# Mutating a nanobody against pyruvate kinase

The target was pyruvate kinase from Enterobacteriaceae, possibly a single domain of it: LPVSALTDKDRSDLDAALNAGVDWIAVSFVQRPEDVAEVKKIARGRASVMAKIEKPQAVARLGEIMEIADALMV

The starting binder was a nanobody (VHH): QVQLQESGGGLVQPGGSLRLSCAASGRTSSVNISSWFRQAPGKEREFVAVAILDFTAIFYADSVQGRFTVSRDDAKNTVYLQMNSLKPEDTAVYYCAIKILDPGGFGELYWGQGTQVTVSS

Folding the sequences together gives this model.
């Protein structure tokens, strides 16, 4: 399930999808480790969280992002 | 369980080169990330390089860009860090780390024990 920076509606949609049993969440346009951490907090182990590395800001903090995310992709 | 063993460290003069190796043993299927970190005395561990998704994309810290290269030998389950144009500020213990997905798809980061690199006149 692809997501980007979360709004209140996005959080509700994400939680519903998690309850429906999706296996993966891919977080697009990651800029900071906090972008991944927020999704992992919502998921609470119901799904694996993959961070898409697309933004230059993410590359600058890639070490932190890779420790938080379950996987990275490009 | 996965075990990582770094090797190839040593004492080298500024401008010299070293190649570090990270040999992996144990359960090595589903590797998503192969990476290198380093820790200088009195400093926090810092990111050096990462190879993502079967080396589809490789990123380097700004401080080593253009001087260090990550590569692999799949037959040996070994990842390499080629370090050229070494500077005294590259002196550190170098660690490899790999992220492996468990059967449920969750990633765990495994660390090696480190190899010392010293760059000094």
């Amino acid at each position: 399930l692809p997501v980007s920076a979360l709004t209140d509606k996005d959080r509700s949609d994400l939680d519903a999808a998690l309850n429906a049993g999706v296996d993966w969440i891919a977080v697009s346009f990651v800029q900071r480790p906090e972008d991944v951490a927020e999704v992992k907090k919502i998921a609470r182990g119901r799904a694996s969280v993959m961070a898409k590395i697309e933004k230059p800001q993410a590359v600058a903090r890639l070490g932190e992002i890779m420790e938080i995310a379950d996987a990275l992709m490009v | 369980q996965v075990q990582l063993q770094e090797s190839g460290g040593g004492l080298v003069q500024p401008g010299g080169s070293l190649r570090l190796s990270c040999a992996a043993s144990g359960r090595t299927s589903s590797v998503n990330i192969s990476s290198w970190f380093r820790q200088a005395p009195g400093k926090e561990r810092e990111f050096v390089a990462v190879a993502i998704l079967d080396f589809t994309a490789i990123f380097y810290a700004d401080s080593v860009q253009g001087r260090f290269t990550v590569s692999r030998d799949d037959a040996k389950n070994t990842v390499y860090l080629q370090m050229n144009s070494l500077k005294p500020e590259d002196t550190a213990v170098y660690y490899c780390a790999i992220k492996i997905l468990d059967p449920g798809g969750f990633g765990e980061l495994y660390w090696g024990q480190g190899t010392q690199v010293t760059v000094s006149s």

The site combined a target helix carrying V59, L62, G63, M66 and E67 with the loop and strand from A69 to V74. Target W24, G45, A47, S48 and I53 completed it. The nanobody's framework lay against the helix, CDR1 and CDR2 covered the hydrophobic surface around target M66 and L72, and CDR3 reached target S48 and D70.

Numbering runs sequentially along each chain, with no antibody scheme, and all mutations were in the binder. The structures were modeled, so every effect on binding should be read as a prediction rather than a measurement. Each design was built on and compared with the best so far, the incumbent.

## Design 1: N32A and I33L

In CDR1, N32 lay against target A71 and hydrogen-bonded to the backbone of target L72, while I33 contacted target M66 and L72. With alanine and leucine in their places, the design came out far behind in the prediction. No reliable pose emerged. Alanine cannot make a side-chain hydrogen bond, which may have mattered, but the leucine could also have been responsible.

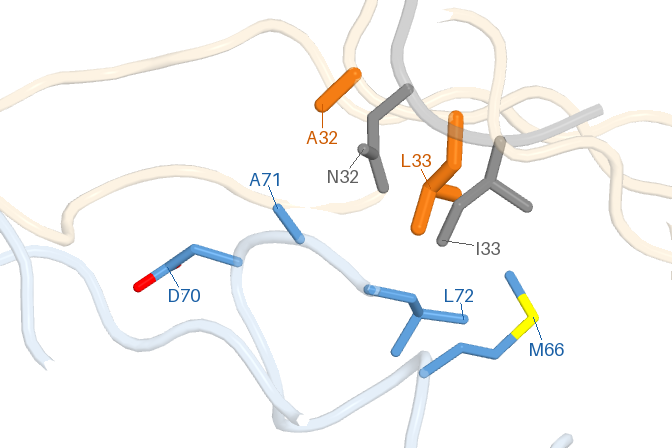
N32A and I33L beside target M66, D70, A71 and L72, with old side chains gray, new ones orange and target residues blue. Throughout, dashed lines are the polar contacts of just the one model drawn; the description keeps to bonds found in a majority of the models.

## Design 2: I33A and L109V

I33, on target M66 and L72, was cut back to alanine, and CDR3's L109, on target E67, became valine. The pair came out ahead in the prediction and was carried forward. A33 only grazed its former partners, while V109 reached target M66 and E67, and binder K99 gained packing on that methionine. Less bulk may have let neighboring side chains settle around the helix.

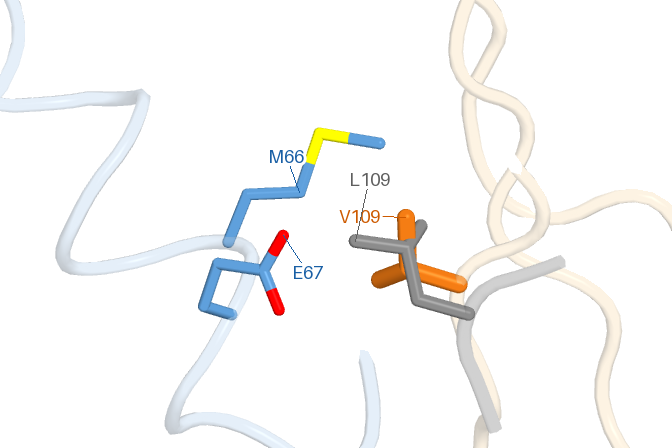
L109V with target M66 and E67.

## Design 3: S34T and T56S

Neither S34 in CDR1 nor T56 in CDR2 touched the target consistently. Adding a methyl group to the first and removing one from the second put the design ahead in the prediction, making it the incumbent. The new residues made no steady contact either, although binder F47 regained target G63 and binder V50 regained target M66 as some other contacts lapsed. The benefit was presumably indirect.

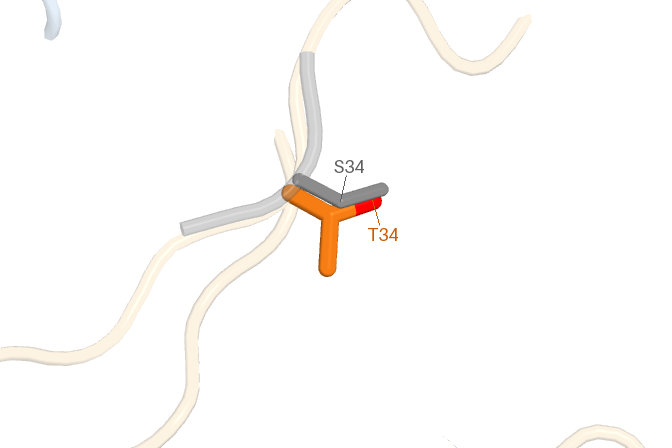
S34T, with no target residue near enough to draw.

## Design 4: S35G and A57S

CDR1's S35, which rested on target M66, became glycine, and CDR2's A57, on target V74, became serine. The prediction placed this design ahead, and both mutations were kept. Each new residue only brushed its partner, but binder A33 now packed against target M66. Removing the side chain at 35 may have given the methionine room, though the two mutations' effects could not be separated.

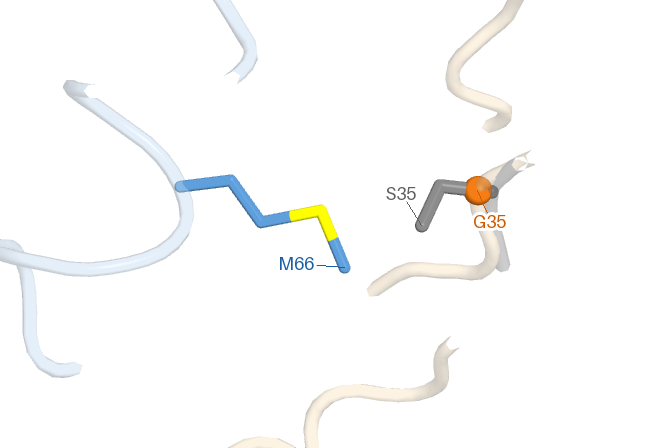
S35G next to target M66.

## Design 5: A33I and S57A

Two starting residues were restored, replacing A33, which lay on target M66, and S57, which skimmed target V74. This came out behind in the prediction. I33 added target L72 and A57 packed on target V74, but binder V50 lost target M66. The extra local packing may have come at the expense of the surrounding fit.

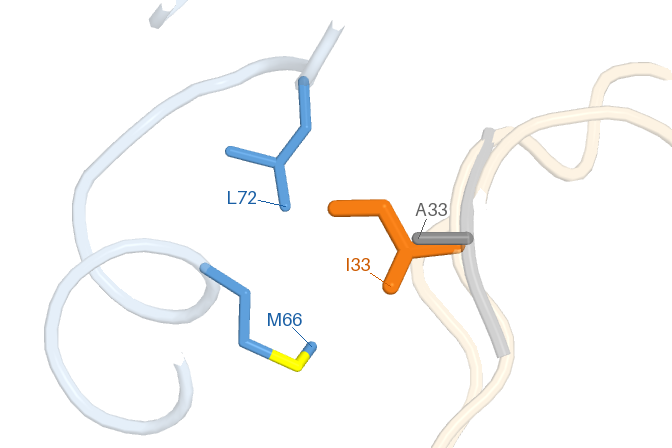
A33I with target M66 and L72.

## Design 6: T34G and F106V

T34, by now just touching target M66, became glycine. Valine replaced CDR3's F106, which spread across target G45, A47, S48 and D70. The design fell behind the incumbent in the prediction. V106 kept only faint contact with target S48 and D70, suggesting that it was too short to stand in for the ring. Glycine may also have loosened CDR1.

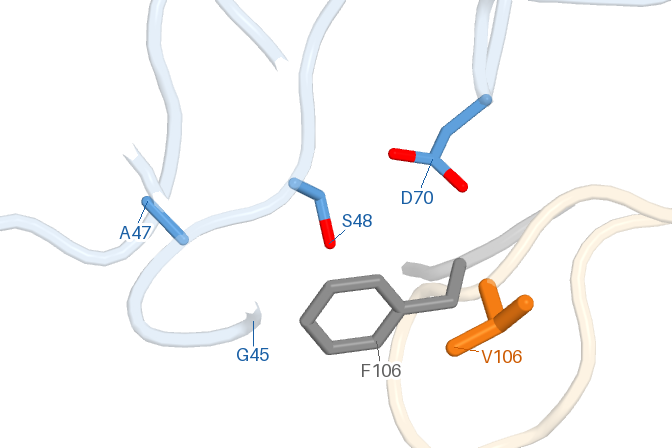
F106V among target G45, A47, S48 and D70.

## Design 7: N32G and G35E

Glycine replaced N32, the partner of target A71 and the L72 backbone, and glutamate replaced G35, at the edge of target M66. In the prediction, the result landed far behind. The nanobody adopted a different pose, with G32 grazing target E67 and E35 forming a salt bridge to target K40. A long, charged side chain probably could not fit beside the methionine, and the asparagine's hydrogen bond was gone too.

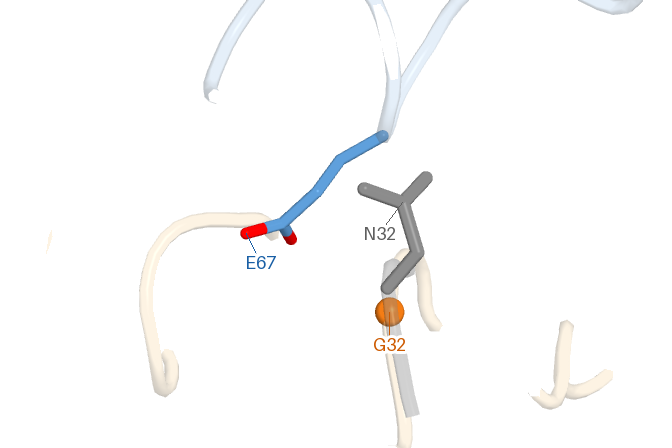
N32G near target E67, with the old binder laid onto the new pose.

## Design 8: A33F and K99T

A33, on target M66, grew to phenylalanine. Threonine replaced CDR3's K99, which hydrogen-bonded to the backbones of target M66 and A69 and lay against target M66 and D70. This design came out behind in the prediction. F33 touched target L62, M66, L72 and V74, and T99 met target L72, but in a different pose. The added hydrophobic contact apparently did not repay losing the original arrangement and the lysine's hydrogen bonds.

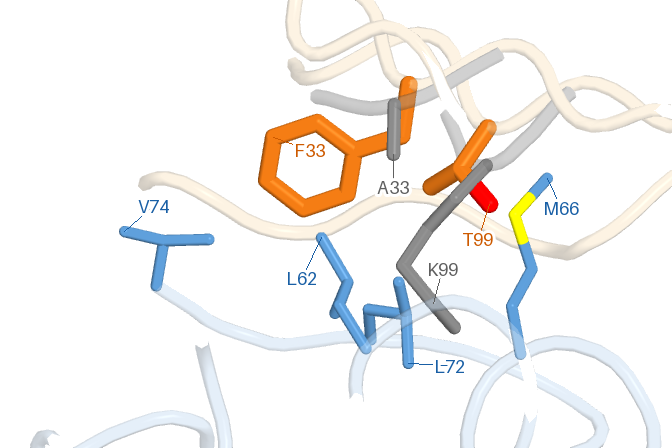
A33F and K99T with target L62, M66, L72 and V74, the old binder superimposed on the new pose.

## Design 9: L53V and L101D

CDR2's L53, in marginal contact with target L72, became valine, and CDR3's L101, on target A71, became aspartate. The incumbent stayed ahead in the prediction. Both positions kept their contacts, although binder F106 lost target A47. One plausible cost was placing a carboxylate on a nonpolar contact close to the like-charged target D70.

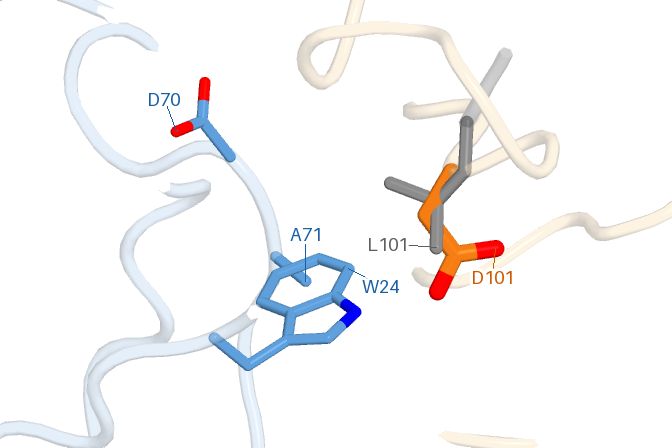
L101D with target W24, D70 and A71.

## Design 10: L53G and G107L

L53, which grazed target L72, was reduced to glycine, while leucine replaced CDR3's G107, whose backbone hydrogen-bonded to target D70. Together they left the design behind in the prediction. L107 packed on target D70 without that bond, binder F106 lost target G45 and A47, and G53 had no steady partner. A side chain at 107 likely disturbed the loop shape that positioned the ring.

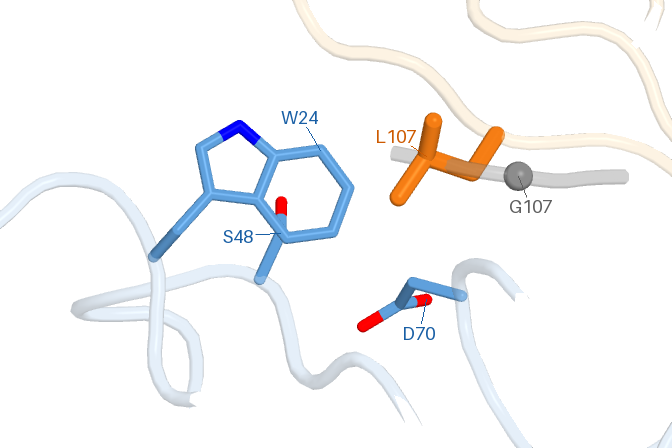
G107L with target W24, S48 and D70.

## Design 11: I52L and L53R

In CDR2, I52 sat on target L72 and V74, and L53 lightly touched target L72. With leucine and arginine there, the design came out about level in the prediction, so the incumbent stayed. L52 held both partners and added target M73, while R53 made no lasting contact. Leucine seemed an adequate hydrophobic substitute, and the charge was probably tolerated because it stayed out of the interface.

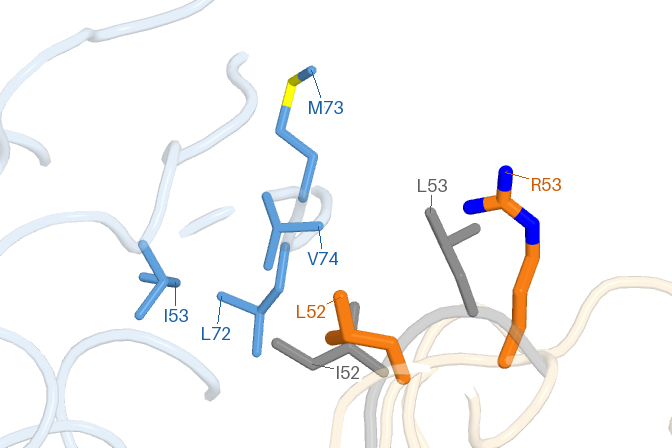
I52L and L53R with target I53, L72, M73 and V74.

## Design 12: I52A and G105Y

Alanine replaced I52 over target L72 and V74, and tyrosine replaced CDR3's G105, whose backbone hydrogen-bonded to target S48. The prediction put this pair behind. Y105 preserved the backbone bond, whereas A52 lost target L72 and scarcely reached target V74. The missing hydrophobic packing was therefore the likelier cause.

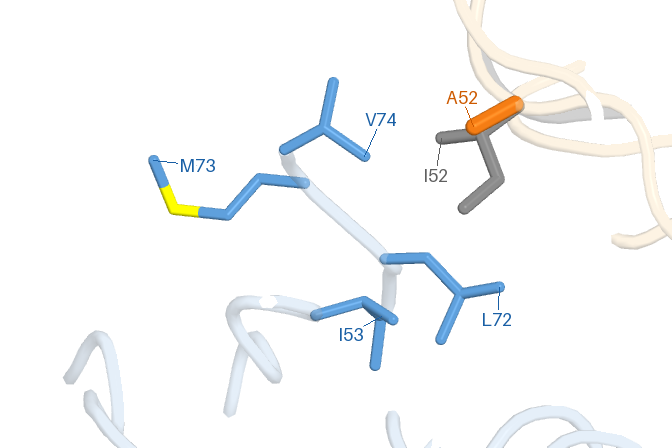
I52A opposite target I53, L72, M73 and V74.

## Design 13: A33V and I52E

A33, against target M66, became valine, and I52, against target L72 and V74, became glutamate. The design finished far behind in the prediction. V33 added target L72, and E52 packed on target V74 and hydrogen-bonded to its backbone. However, binder F47, V50 and F59 each lost contact with a helix residue. A charge on this hydrophobic patch, perhaps with crowding at 33, seemed to unseat the neighboring packing.

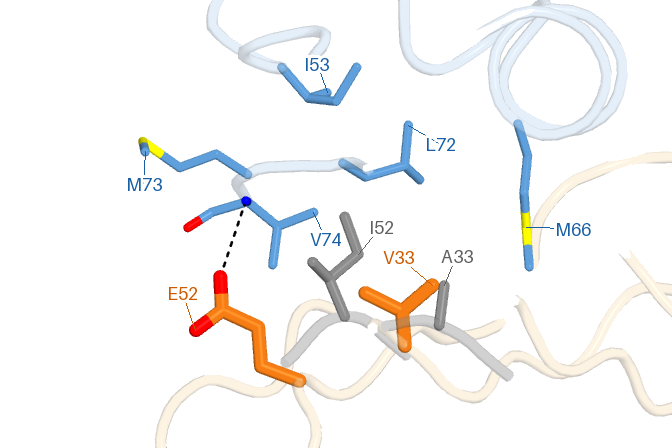
A33V and I52E with target I53, M66, L72, M73 and V74.

## Design 14: S57F and K99S

S57, just touching target V74, became phenylalanine. K99, with its hydrogen bonds to the backbones of target M66 and A69, became serine. The combination came out far behind in the prediction. F57 found no steady partner, S99 merely brushed target M66 and L72, and the pose shifted, moving the framework's contacts on the helix. Serine was probably too short to reach the backbone carbonyls that lysine had held.

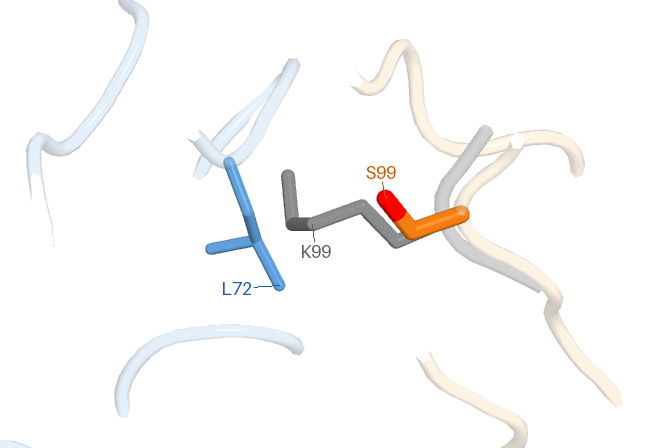
K99S near target L72, with the old binder overlaid on the new pose.

## Design 15: F59W and F106I

Tryptophan replaced CDR2's F59, nestled among target I53, V59, L62 and V74, and isoleucine replaced F106, over target G45, A47, S48 and D70. In the prediction this design ended up behind. W59 retained the same partners, but I106 only skimmed target S48 and D70. As with valine, losing the flat ring at 106 looked like the main cost.

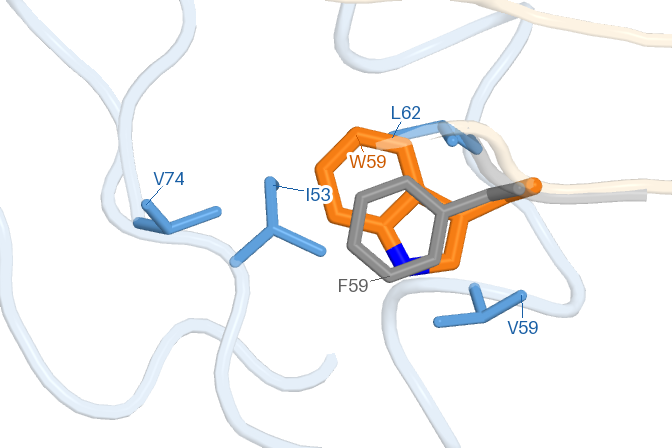
F59W among target I53, V59, L62 and V74.

## Design 16: V50T and S57L

CDR2's V50, which contacted target L62 and M66, became threonine, and S57, at the fringe of target V74, became leucine. The incumbent came out ahead in the prediction. T50 kept target L62 but lost the methionine, and L57 gained no packing for its size. Threonine resembles valine in shape, so its hydroxyl may have been unwelcome in these nonpolar surroundings.

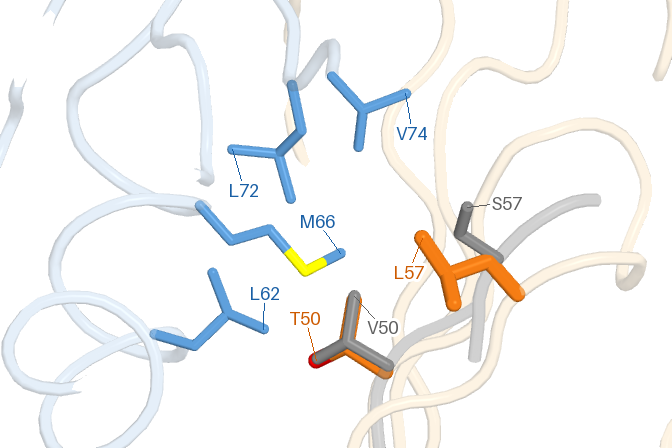
V50T and S57L with target L62, M66, L72 and V74.

## Design 17: I52N and S57D

Asparagine took the place of I52, on target L72 and V74, and aspartate that of S57, which grazed the same valine. The prediction left this design far behind. N52 hardly touched target V74, D57 had no steady contact, and binder A33 and V50 both came off target M66. Polar groups here would likely have had to shed water with little in return.

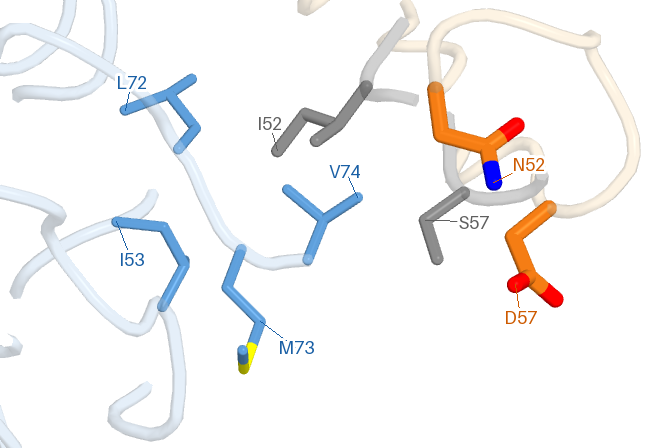
I52N and S57D with target I53, L72, M73 and V74.

## Design 18: G35Q and F106L

G35, lightly touching target M66, became glutamine, and F106, covering target G45, A47, S48 and D70, became leucine. The design came out far behind in the prediction. Its pose was too uncertain for contacts to explain why. Crowding at 35 would fit the earlier glutamate result, and losing the aromatic ring may have added to it.

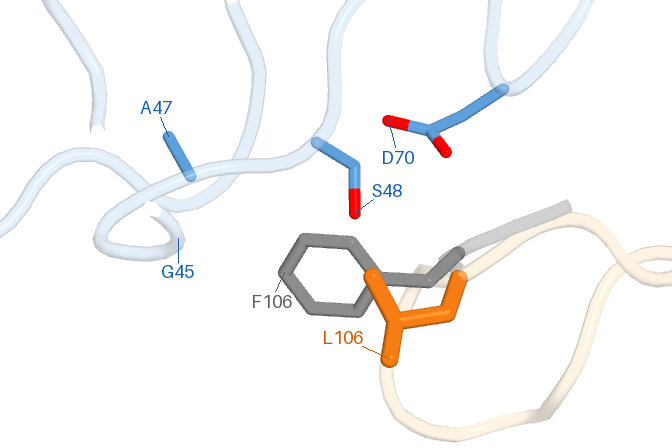
F106L with target G45, A47, S48 and D70.

## The final design and what the target wants

The best was design 4, carrying I33A, S34T, S35G, T56S, A57S and L109V. It came out far ahead of the starting nanobody in the prediction, with a confidently modeled interface.

Its sequence was: QVQLQESGGGLVQPGGSLRLSCAASGRTSSVNATGWFRQAPGKEREFVAVAILDFSSIFYADSVQGRFTVSRDDAKNTVYLQMNSLKPEDTAVYYCAIKILDPGGFGEVYWGQGTQVTVSS

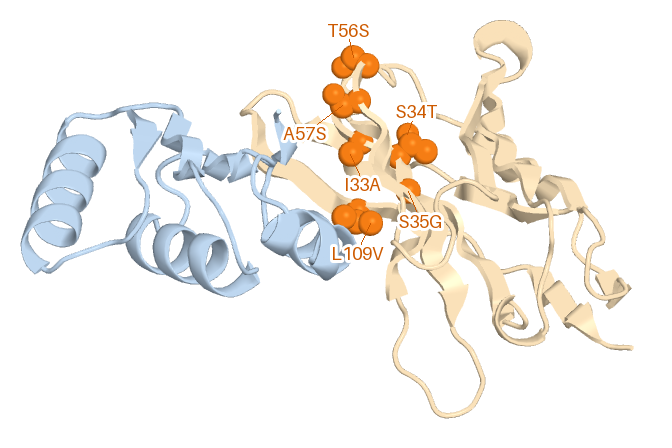
The final complex, with the target pale blue, the binder pale orange and side chains that differ from the start as orange spheres.

Because mutations came in pairs, the preferences of single positions remain inferences. The predictions favored a hydrophobic binder surface over target L62, M66, L72 and V74: valine at 50, isoleucine or leucine at 52, and an aromatic ring at 59. Beside target M66 they favored small binder residues, alanine at 33 and glycine at 35. Framework F37, F47 and W111 also packed on the helix, and binder R45 formed a salt bridge with target E67, though none of these was varied.

Around that core, the favored designs kept binder N32 and K99 for hydrogen bonds to the target backbone, F106 for the patch around target A47, and G107 for its backbone bond to target D70. The predictions argued against bulk at binder positions 33 and 35, polar or truncated residues at 52, a short side chain at 99 and an aliphatic one at 106. More tentatively, they disfavored a hydroxyl at 50, large residues at 57, and aspartate at 57 or 101. Overall, they favored leaving room for target M66 while preserving the hydrophobic packing and backbone hydrogen bonds around it.